# Antibody variants against a Knr4/Smi1-like protein

Our target is a Knr4/Smi1-like domain-containing protein from Actinomycetes.

Target sequence: MNAPASERELRDLEAALGQSLPRALRELLLVSDGVVDADGTDVVWSAEHIGLTNAEFRGSADFRMLYMPFDALVFFGDNGGGDQFAAVRTPERDDVFVWDHENDSRTWVAARLETYLRGALSRPGEDWYR

Starting antibody Fv: VH: QVQLQESGPGLVKPSETLSLTCTVSGFSVSSSYWHWVRQAPGKGLEWLGVIYGKGRTVYNTPFTSRLTISVDTSKNQFSLKLSSVTAADTAVYYCARLVDLGAFHWGQGTLVTVSS VL: EIVLTQSPDFQSVTPKEKVTITCRASQSVSSFLHWYQQKPDQSPKLLIKHASLLQSGIPSRFSGSGSGTDFTLTINSLEAEDAATYYCQQSHVFPETFGQGTKLEIK

In silico complex, binder last:
């Protein structure tokens, strides 16, 4: 368990994203600023990591020029192998999608953050969502 | 922990093809963005191109007709071929891994001289 | 293509003094601007990423600032080991480009 993110850190993150975080993710970060599985994978990133990674996806040449736009998604975790997990923010939804870094697919994973966490933490080092 | 090691001939004759390999250890080659950058002696840095995963590539405009970047996942390597070289292609060639936010982690570099 | 213009091209500096190097982009790169140090016969070493984020293991005397088109690398108390060539890099738009470099020497 990490130390909690502060309310100020989360407000700064939401300002940088230009949108609110999913409620469940926000509440989780106020309890633990990120979640790491038994293999050391950041299955939920810290608030700072979320902000920087989404800035990268939305504005870095590698991501902007090679893939469909990411502006409607907020990424919050990964599988340690390049695939990354996101919530849809335009429109706002509770379900979790995975971005496949090899082919740019955006595939449904789970109905809620809790279900995602249960899958990721119970099967570390596996692509449990496939 | 992630290590990048360039290898290939240090001398290439004009009009021939320059061929380099970057061996990746400590990380899967299919899980990142791999760049090539070169530096002519005493000069600045020139971006050549990028490959992602199994073959999505972007090349710098002057090189689009001569440059091929490829990945060999079985050997955990990526490579560069530059055809029809001239003395102007003499440079230190670096392979690089994309790190967060578009910055690079660089290999050690290898000098390639194009000379008769 | 985004041109990055560094200033100065060269500077001879007394130890313990403050050094400022600028990088100006021909169009906005947002904050996707990075700073590298290169010593002779070595590969570039990342100092600052994303305009202002100090890379782990880099001394705190290095700092970066700016966004859009105007960026600055600052060395707040120059050490002898900081003699090197410094480059900025933009990663906002392909092709990725580098500044022409700034060579620092110690007096």
């Amino acid at each position: 368990m990490n130390a909690p993110a502060s309310e100020r850190e989360l407000r700064d993150l939401e300002a940088a994203l230009g949108q609110s975080l999913p409620r469940a993710l926000r509440e989780l970060l106020l309890v633990s600023d990120g979640v790491v599985d038994a293999d050391g994978t950041d299955v939920v990133w810290s608030a700072e990591h979320i902000g920087l990674t989404n800035a990268e996806f939305r504005g870095s040449a590698d991501f902007r020029m090679l893939y469909m736009p990411f502006d409607a998604l907020v990424f919050f975790g990964d599988n340690g192998g390049g695939d990354q997990f996101a919530a849809v923010r335009t429109p706002e939804r509770d379900d979790v999608f995975v971005w496949d870094h090899e082919n740019d697919s955006r595939t449904w994973v789970a109905a809620r953050l809790e279900t995602y966490l249960r899958g990721a933490l119970s099967r570390p080092g596996e692509d449990w969502y496939r | 922990q992630v290590q990048l090691q360039e290898s290939g001939p240090g001398l290439v004759k004009p009009s021939e093809t320059l061929s380099l390999t970057c061996t990746v250890s400590g990380f899967s080659v299919s899980s990142s963005y791999w760049h090539w950058v070169r530096q002519a002696p005493g000069k600045g840095l020139e971006w050549l191109g990028v490959i992602y995963g199994k073959g999505r590539t972007v090349y710098n405009t002057p090189f689009t007709s001569r440059l091929t970047i490829s990945v060999d996942t079985s050997k955990n390597q990526f490579s560069l071929k530059l055809s029809s070289v001239t003395a102007a292609d003499t440079a230190v060639y670096y392979c690089a891994r994309l790190v967060d936010l578009g910055a690079f982690h660089w290999g050690q570099g290898t000098l390639v001289t194009v000379s008769s | 293509e985004i041109v990055l213009t560094q200033s100065p091209d060269f500077q001879s500096v007394t130890p313990k003094e403050k050094v400022t190097i600028t990088c100006r982009a021909s169009q906005s790169v947002s904050s996707f601007l990075h700073w590298y140090q290169q010593k002779p016969d070595q590969s570039p070493k990342l100092l600052i990423k994303h305009a202002s984020l100090l890379q782990s293991g880099i001394p705190s005397r290095f700092s970066g600032s700016g966004s859009g088109t105007d960026f600055t690398l600052t060395i707040n108390s120059l050490e002898a080991e900081d003699a090197a060539t410094y480059y900025c890099q933009q990663s906002h738009v392909f092709p990725e480009t580098f500044g022409q470099g700034t060579k620092l020497e110690i007096k």

Every structure and binding outcome we discuss comes from computational prediction, and none is measured.

## 1. H:D100H

Per the model, H:D100H probably impairs recognition of the target. H: and L: mark the antibody's heavy and light chains, each numbered sequentially, and target residues carry no prefix.

H:Asp100, in CDR-H3, sits near the like charge of Glu56, so you might expect histidine to bring relief. Yet the mutant cannot be placed reliably on the target, and the contacts don't tell us why. The starting design remains our baseline.

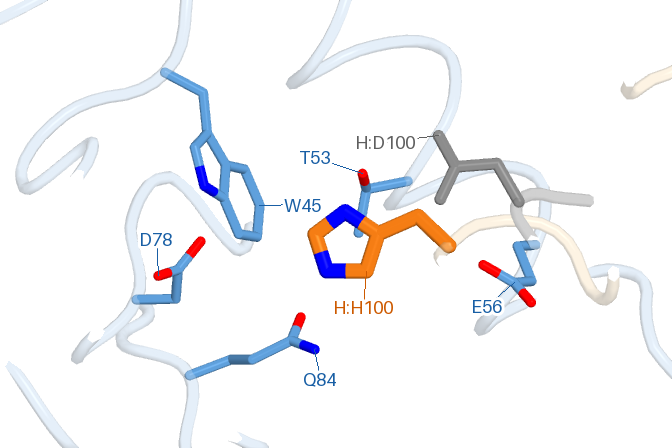
H:D100H near Thr53 and Glu56, with the old side chain in gray, the new one in orange and target residues in blue. Only one of the repeated predictions is pictured each time, with dashes for its possible hydrogen bonds; a bond that most other predictions lack is treated as absent in the text.

## 2. H:R56I/L:F94Y

In the presence of H:R56I/L:F94Y, predicted binding appears diminished. H:Arg56, in CDR-H2, rests against Leu66 and hydrogen-bonds to its backbone, which an isoleucine side chain cannot do. L:Phe94, in CDR-L3, lies against Ala61, Asp62 and Met65, where an extra hydroxyl may fit poorly. We have no dependable structure, and either replacement could be responsible. We keep neither.

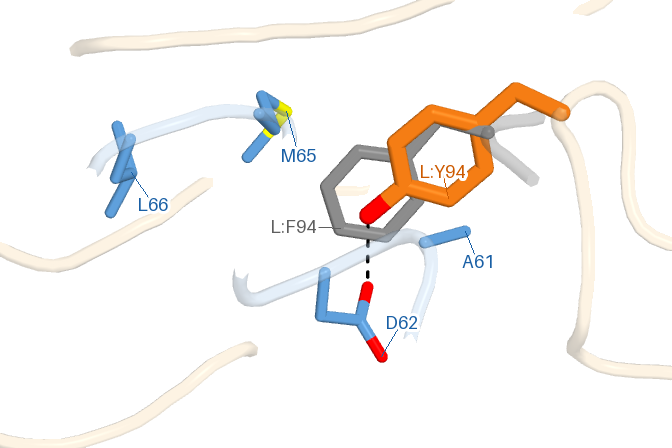
L:F94Y beside Ala61, Asp62, Met65 and Leu66.

## 3. H:Y33H

H:Y33H is worth a look, because it is predicted to impair binding. From CDR-H1, H:Tyr33 contacts Asp62, Phe63, Leu66 and Tyr67, and hydrogen-bonds to the last of these. The mutant's binding mode is uncertain, but a smaller, more polar ring probably covers this largely hydrophobic patch less well. Tyrosine stays.

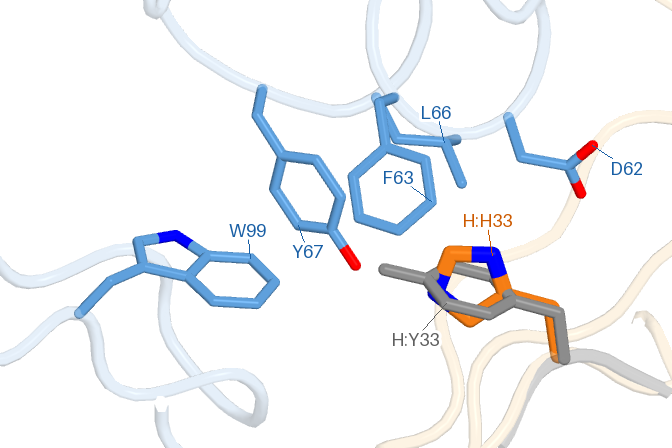
H:Y33H overlaid on the baseline pose, with Asp62, Phe63, Leu66 and Tyr67.

## 4. H:V58A/H:D100H

Here's the takeaway for H:V58A/H:D100H: predicted binding improves greatly. In CDR-H2, H:Val58 only grazes Leu66, whereas alanine settles against Met65. Meanwhile, H:His100 removes the charge conflict with Glu56, leans on Leu52 and hydrogen-bonds to Thr53.

Notice that this differs from our first mutant only at H:58. So alanine makes the difference when histidine is present, perhaps by letting the surfaces sit closer. Both replacements enter the baseline.

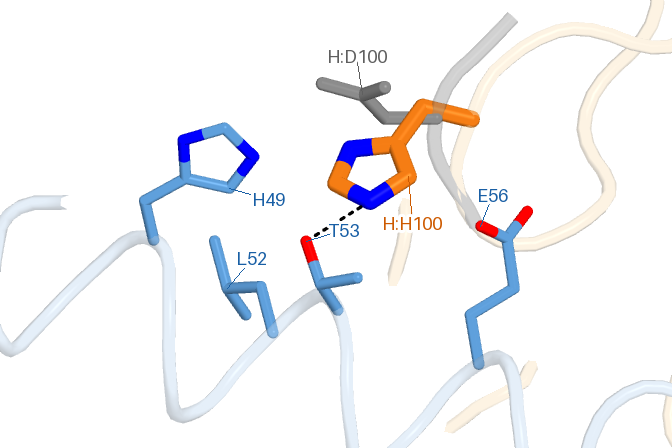
H:D100H with His49, Leu52, Thr53 and Glu56.

## 5. H:A58I

For H:A58I, the computed call is binding much weaker than the baseline's. We exchange the methyl group touching Met65 for a larger, branched side chain, and no convincing complex emerges. Taken with the valine comparison, this suggests there is little room here. We keep alanine.

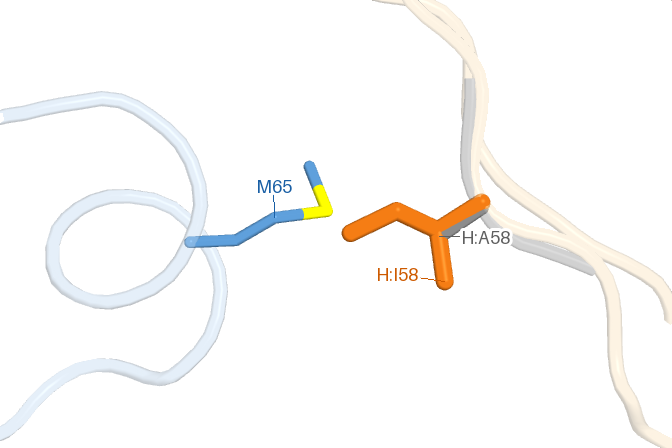
H:A58I overlaid on the baseline pose, next to Met65.

## 6. L:F94L

Per the model, L:F94L probably impairs recognition severely. The phenylalanine lies across Ala61, Asp62 and Met65, while we cannot say where leucine would sit. Both are hydrophobic, so the ring's reach and flat face seem to matter. Phenylalanine stays.

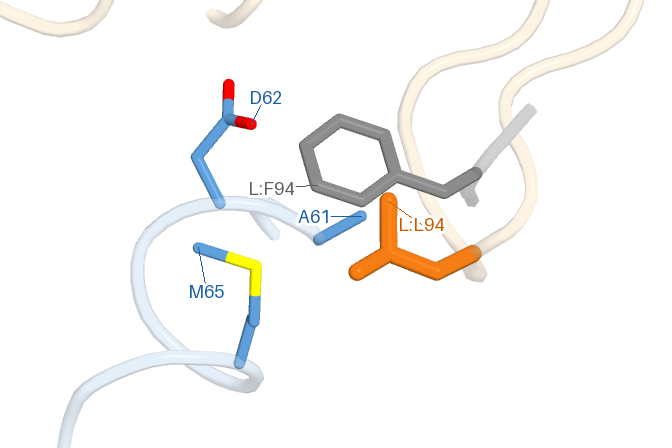
L:F94L beside Ala61, Asp62 and Met65.

## 7. H:H100S

With H:H100S in place, modelled binding appears enhanced. Serine gives up histidine's contacts with Leu52 and Thr53 and merely brushes Glu56.

Now look elsewhere. H:Arg56 gains packing with Tyr67, and H:Leu101 with Ala55, while packing is lost between H:Leu98 and Asp62, L:Phe32 and Glu56, and L:Phe94 and Ala61. A small, neutral residue may let the interface resettle without bringing back aspartate's repulsion. Serine joins the baseline.

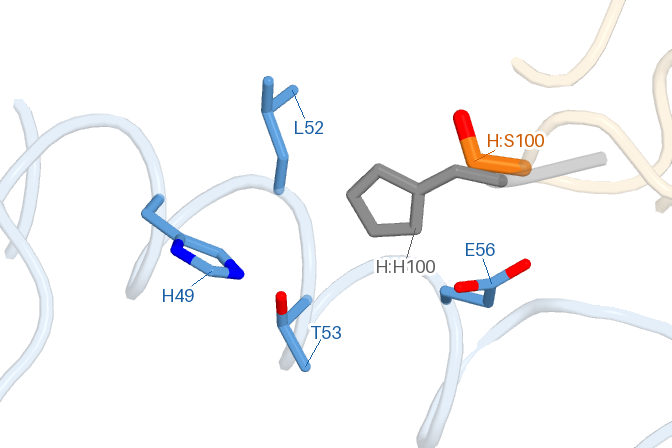
H:H100S with His49, Leu52, Thr53 and Glu56.

## 8. H:G102Y/L:F32H

H:G102Y/L:F32H deserves a look, because it sharply impairs predicted binding. H:Gly102, in CDR-H3, hardly reaches Glu56, and L:Phe32, in CDR-L1, covers Ala55 and Gly59. Tyrosine could crowd the loop, or histidine could be a poorer cover for the target's helix. With both changed and no trustworthy pose, we can't separate these ideas. The baseline stands.

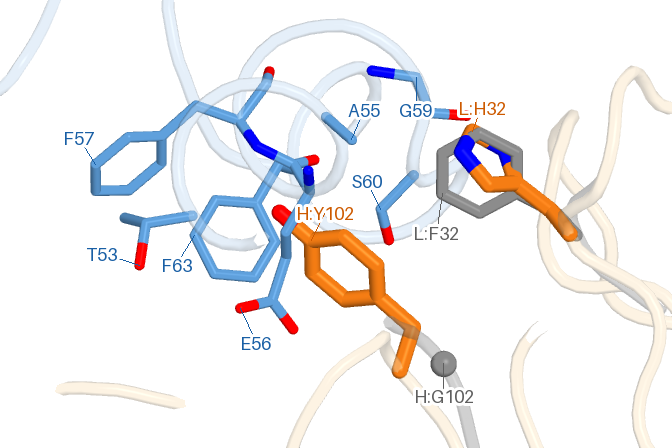
H:G102Y/L:F32H overlaid on the baseline pose, with Ala55, Glu56, Gly59 and Ser60.

## 9. H:L101R

The takeaway for H:L101R is that predicted binding deteriorates badly. H:Leu101, in CDR-H3, nestles against Ala55 and Glu56, and its backbone hydrogen-bonds to Glu56. Arginine could in principle pair with that glutamate, but no reliable arrangement is found. Compact, nonpolar packing probably counts for more here, and leucine stays.

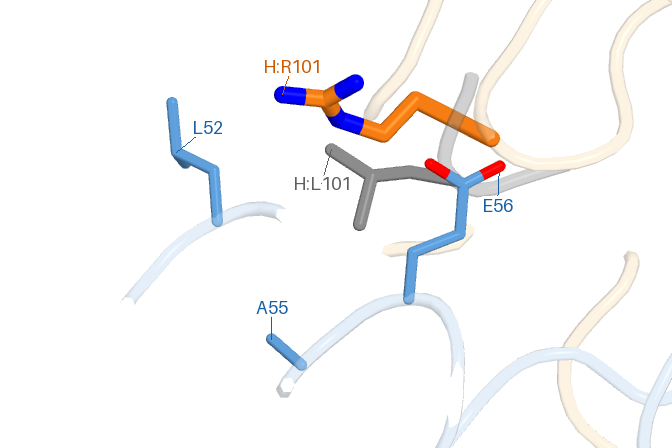
H:L101R beside Leu52, Ala55 and Glu56.

## 10. H:L101N

On H:L101N, the prediction is binding far below the baseline. Asparagine is close to leucine in size but polar, and this mutant's placement is also unresolved. That suggests the contact with Ala55 and Glu56 depends on hydrophobic character as well as size. Again we keep leucine.

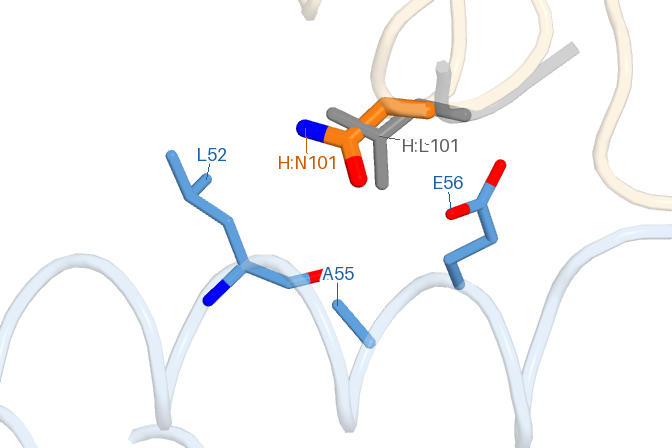
H:L101N overlaid on the baseline pose, with Leu52, Ala55 and Glu56.

## 11. H:S100K/L:S91Y

According to the model, H:S100K/L:S91Y probably does great harm to recognition. H:Ser100 just skims Glu56, while L:Ser91, in CDR-L3, shares a backbone-to-backbone hydrogen bond with Ala61. A bulky tyrosine might push those backbones apart, and lysine might fit poorly despite its complementary charge. We get no clear pose, cannot assign the loss to either replacement, and keep both serines.

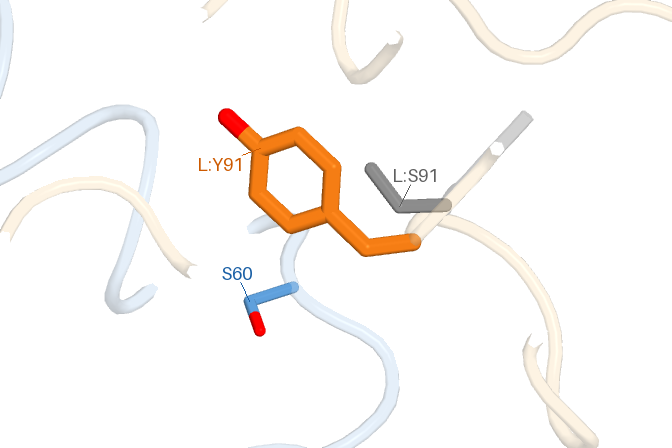
L:S91Y next to Ser60.

## 12. H:L101Y

In the presence of H:L101Y, computed binding appears greatly diminished. Leucine's fit against Ala55 and Glu56 gives way to a poorly defined complex, perhaps because the ring is too large. Leucine now outranks a charged, a polar and an aromatic alternative, and it stays.

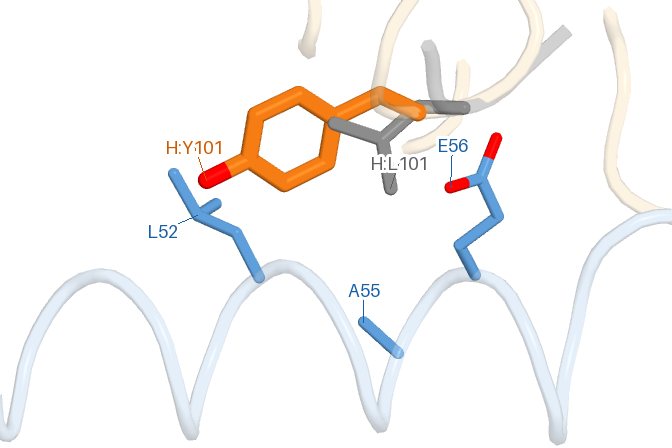
H:L101Y overlaid on the baseline pose, with Leu52, Ala55 and Glu56.

## 13. H:H35K

H:H35K is worth a look, because it greatly improves predicted binding. H:His35, in CDR-H1, hydrogen-bonds to Asp62, and lysine turns that contact into a salt bridge. Since L:Glu96 also lies near Asp62, a positive charge may ease the repulsion between those acids.

Elsewhere, H:Val50 comes to rest on Leu66, and H:Lys54 loses its salt bridge with Glu102. The trade seems worthwhile, and this mutant becomes the baseline.

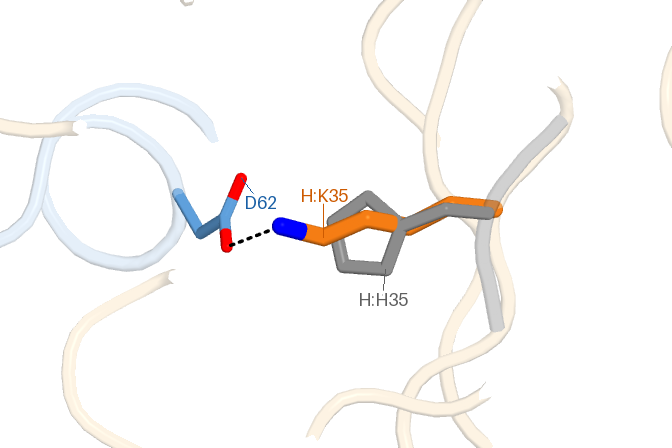
H:H35K next to Asp62.

## 14. H:L98D

Here's the message from H:L98D: expected binding deteriorates steeply. H:Leu98, in CDR-H3, makes only glancing contact with Glu56, Asp62 and Phe63. But two of those neighbors are acidic, so aspartate would probably be repelled, although we have no firm pose to check. We retain leucine.

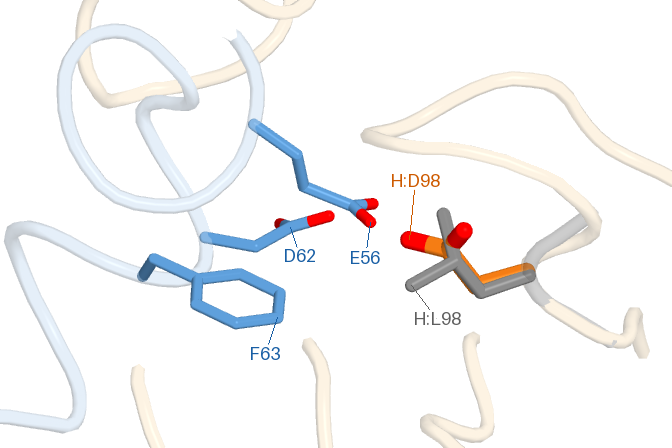
H:L98D overlaid on the baseline pose, with Glu56, Asp62 and Phe63.

## 15. H:Y33I

For H:Y33I, the model calls binding weaker than the baseline's. Tyrosine packs with Phe63, Leu66 and Tyr67 and hydrogen-bonds to Tyr67, whereas isoleucine scarcely reaches Asp62 and Leu66.

The neighbors shift too. H:Tyr52 moves its hydrogen bond from His101 to Asp62 and lies against Asp62 and Met65. H:Val50 loses its packing with Leu66, and H:Arg56 with Tyr67. The new contacts apparently don't make up for the ring, so tyrosine stays.

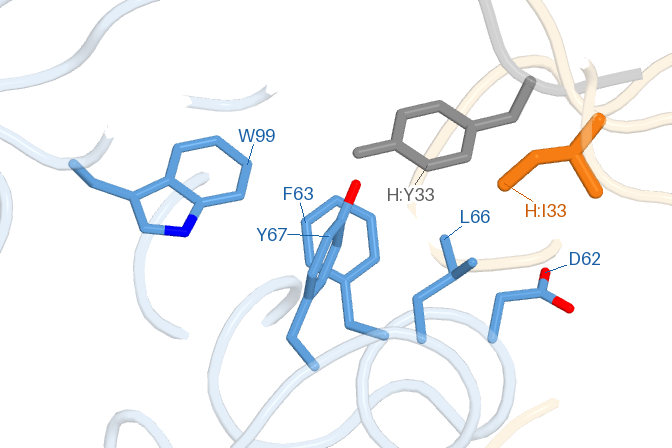
H:Y33I with Asp62, Phe63, Leu66 and Tyr67.

## 16. L:H92D

Per the model, L:H92D probably impairs recognition. L:His92, in CDR-L3, sits against Gly59 and hydrogen-bonds to its backbone. Aspartate instead engages Arg64, through a salt bridge and a hydrogen bond from its own backbone. The close fit at Gly59 seems to be worth more than this charge pair, and we keep histidine.

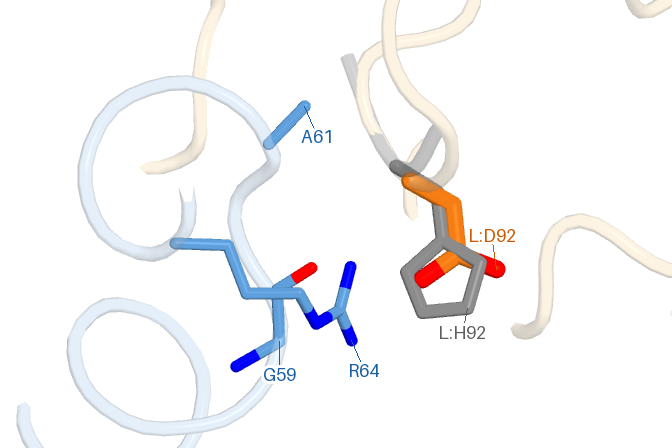
L:H92D beside Gly59, Ala61 and Arg64.

## What this target wants

Our best-ranked design is mutant 13, which carries H:H35K/H:V58A/H:D100S. It is predicted to bind far better than the start, with a confidently modelled interface.

Its sequence: VH: QVQLQESGPGLVKPSETLSLTCTVSGFSVSSSYWKWVRQAPGKGLEWLGVIYGKGRTAYNTPFTSRLTISVDTSKNQFSLKLSSVTAADTAVYYCARLVSLGAFHWGQGTLVTVSS VL: EIVLTQSPDFQSVTPKEKVTITCRASQSVSSFLHWYQQKPDQSPKLLIKHASLLQSGIPSRFSGSGSGTDFTLTINSLEAEDAATYYCQQSHVFPETFGQGTKLEIK

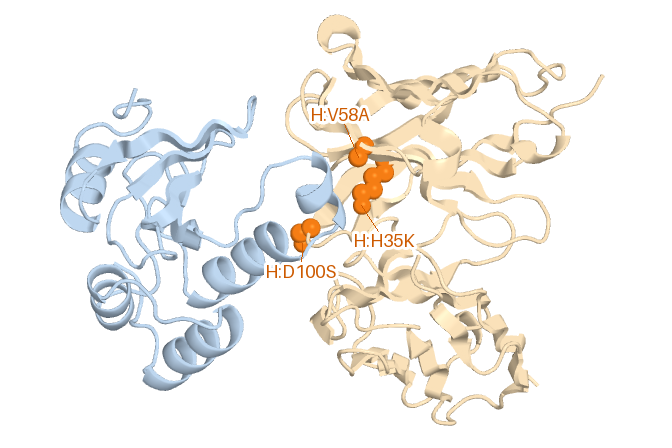
The whole final complex, with the target in pale blue, the antibody in pale orange and the side chains of H:H35K/H:V58A/H:D100S as orange spheres.

So what do the predictions favor? They favor a binder that covers the largely helical stretch from Leu52 to Tyr67 and accommodates its acidic residues. That means lysine at H:35 to pair with Asp62, and a small, neutral serine at H:100 beside Glu56. It also means tyrosine at H:33 over Phe63, Leu66 and Tyr67, leucine at H:101 against Ala55 and Glu56, phenylalanine at L:94 on Met65, and a small alanine at H:58.

Around these, the modelled interface keeps hydrogen bonds to the target's backbone from H:Arg56, L:Ser91 and L:His92, along with packing from L:Phe32. Of that group, only L:His92 is tested on its own.

The predictions argue against bulk at H:58, an acid at H:98 or L:92, smaller side chains at H:33 or L:94, and charged, polar or aromatic replacements at H:101. They favor a new salt bridge where it builds on an existing contact, as at Asp62, but not where it costs the fit against Gly59.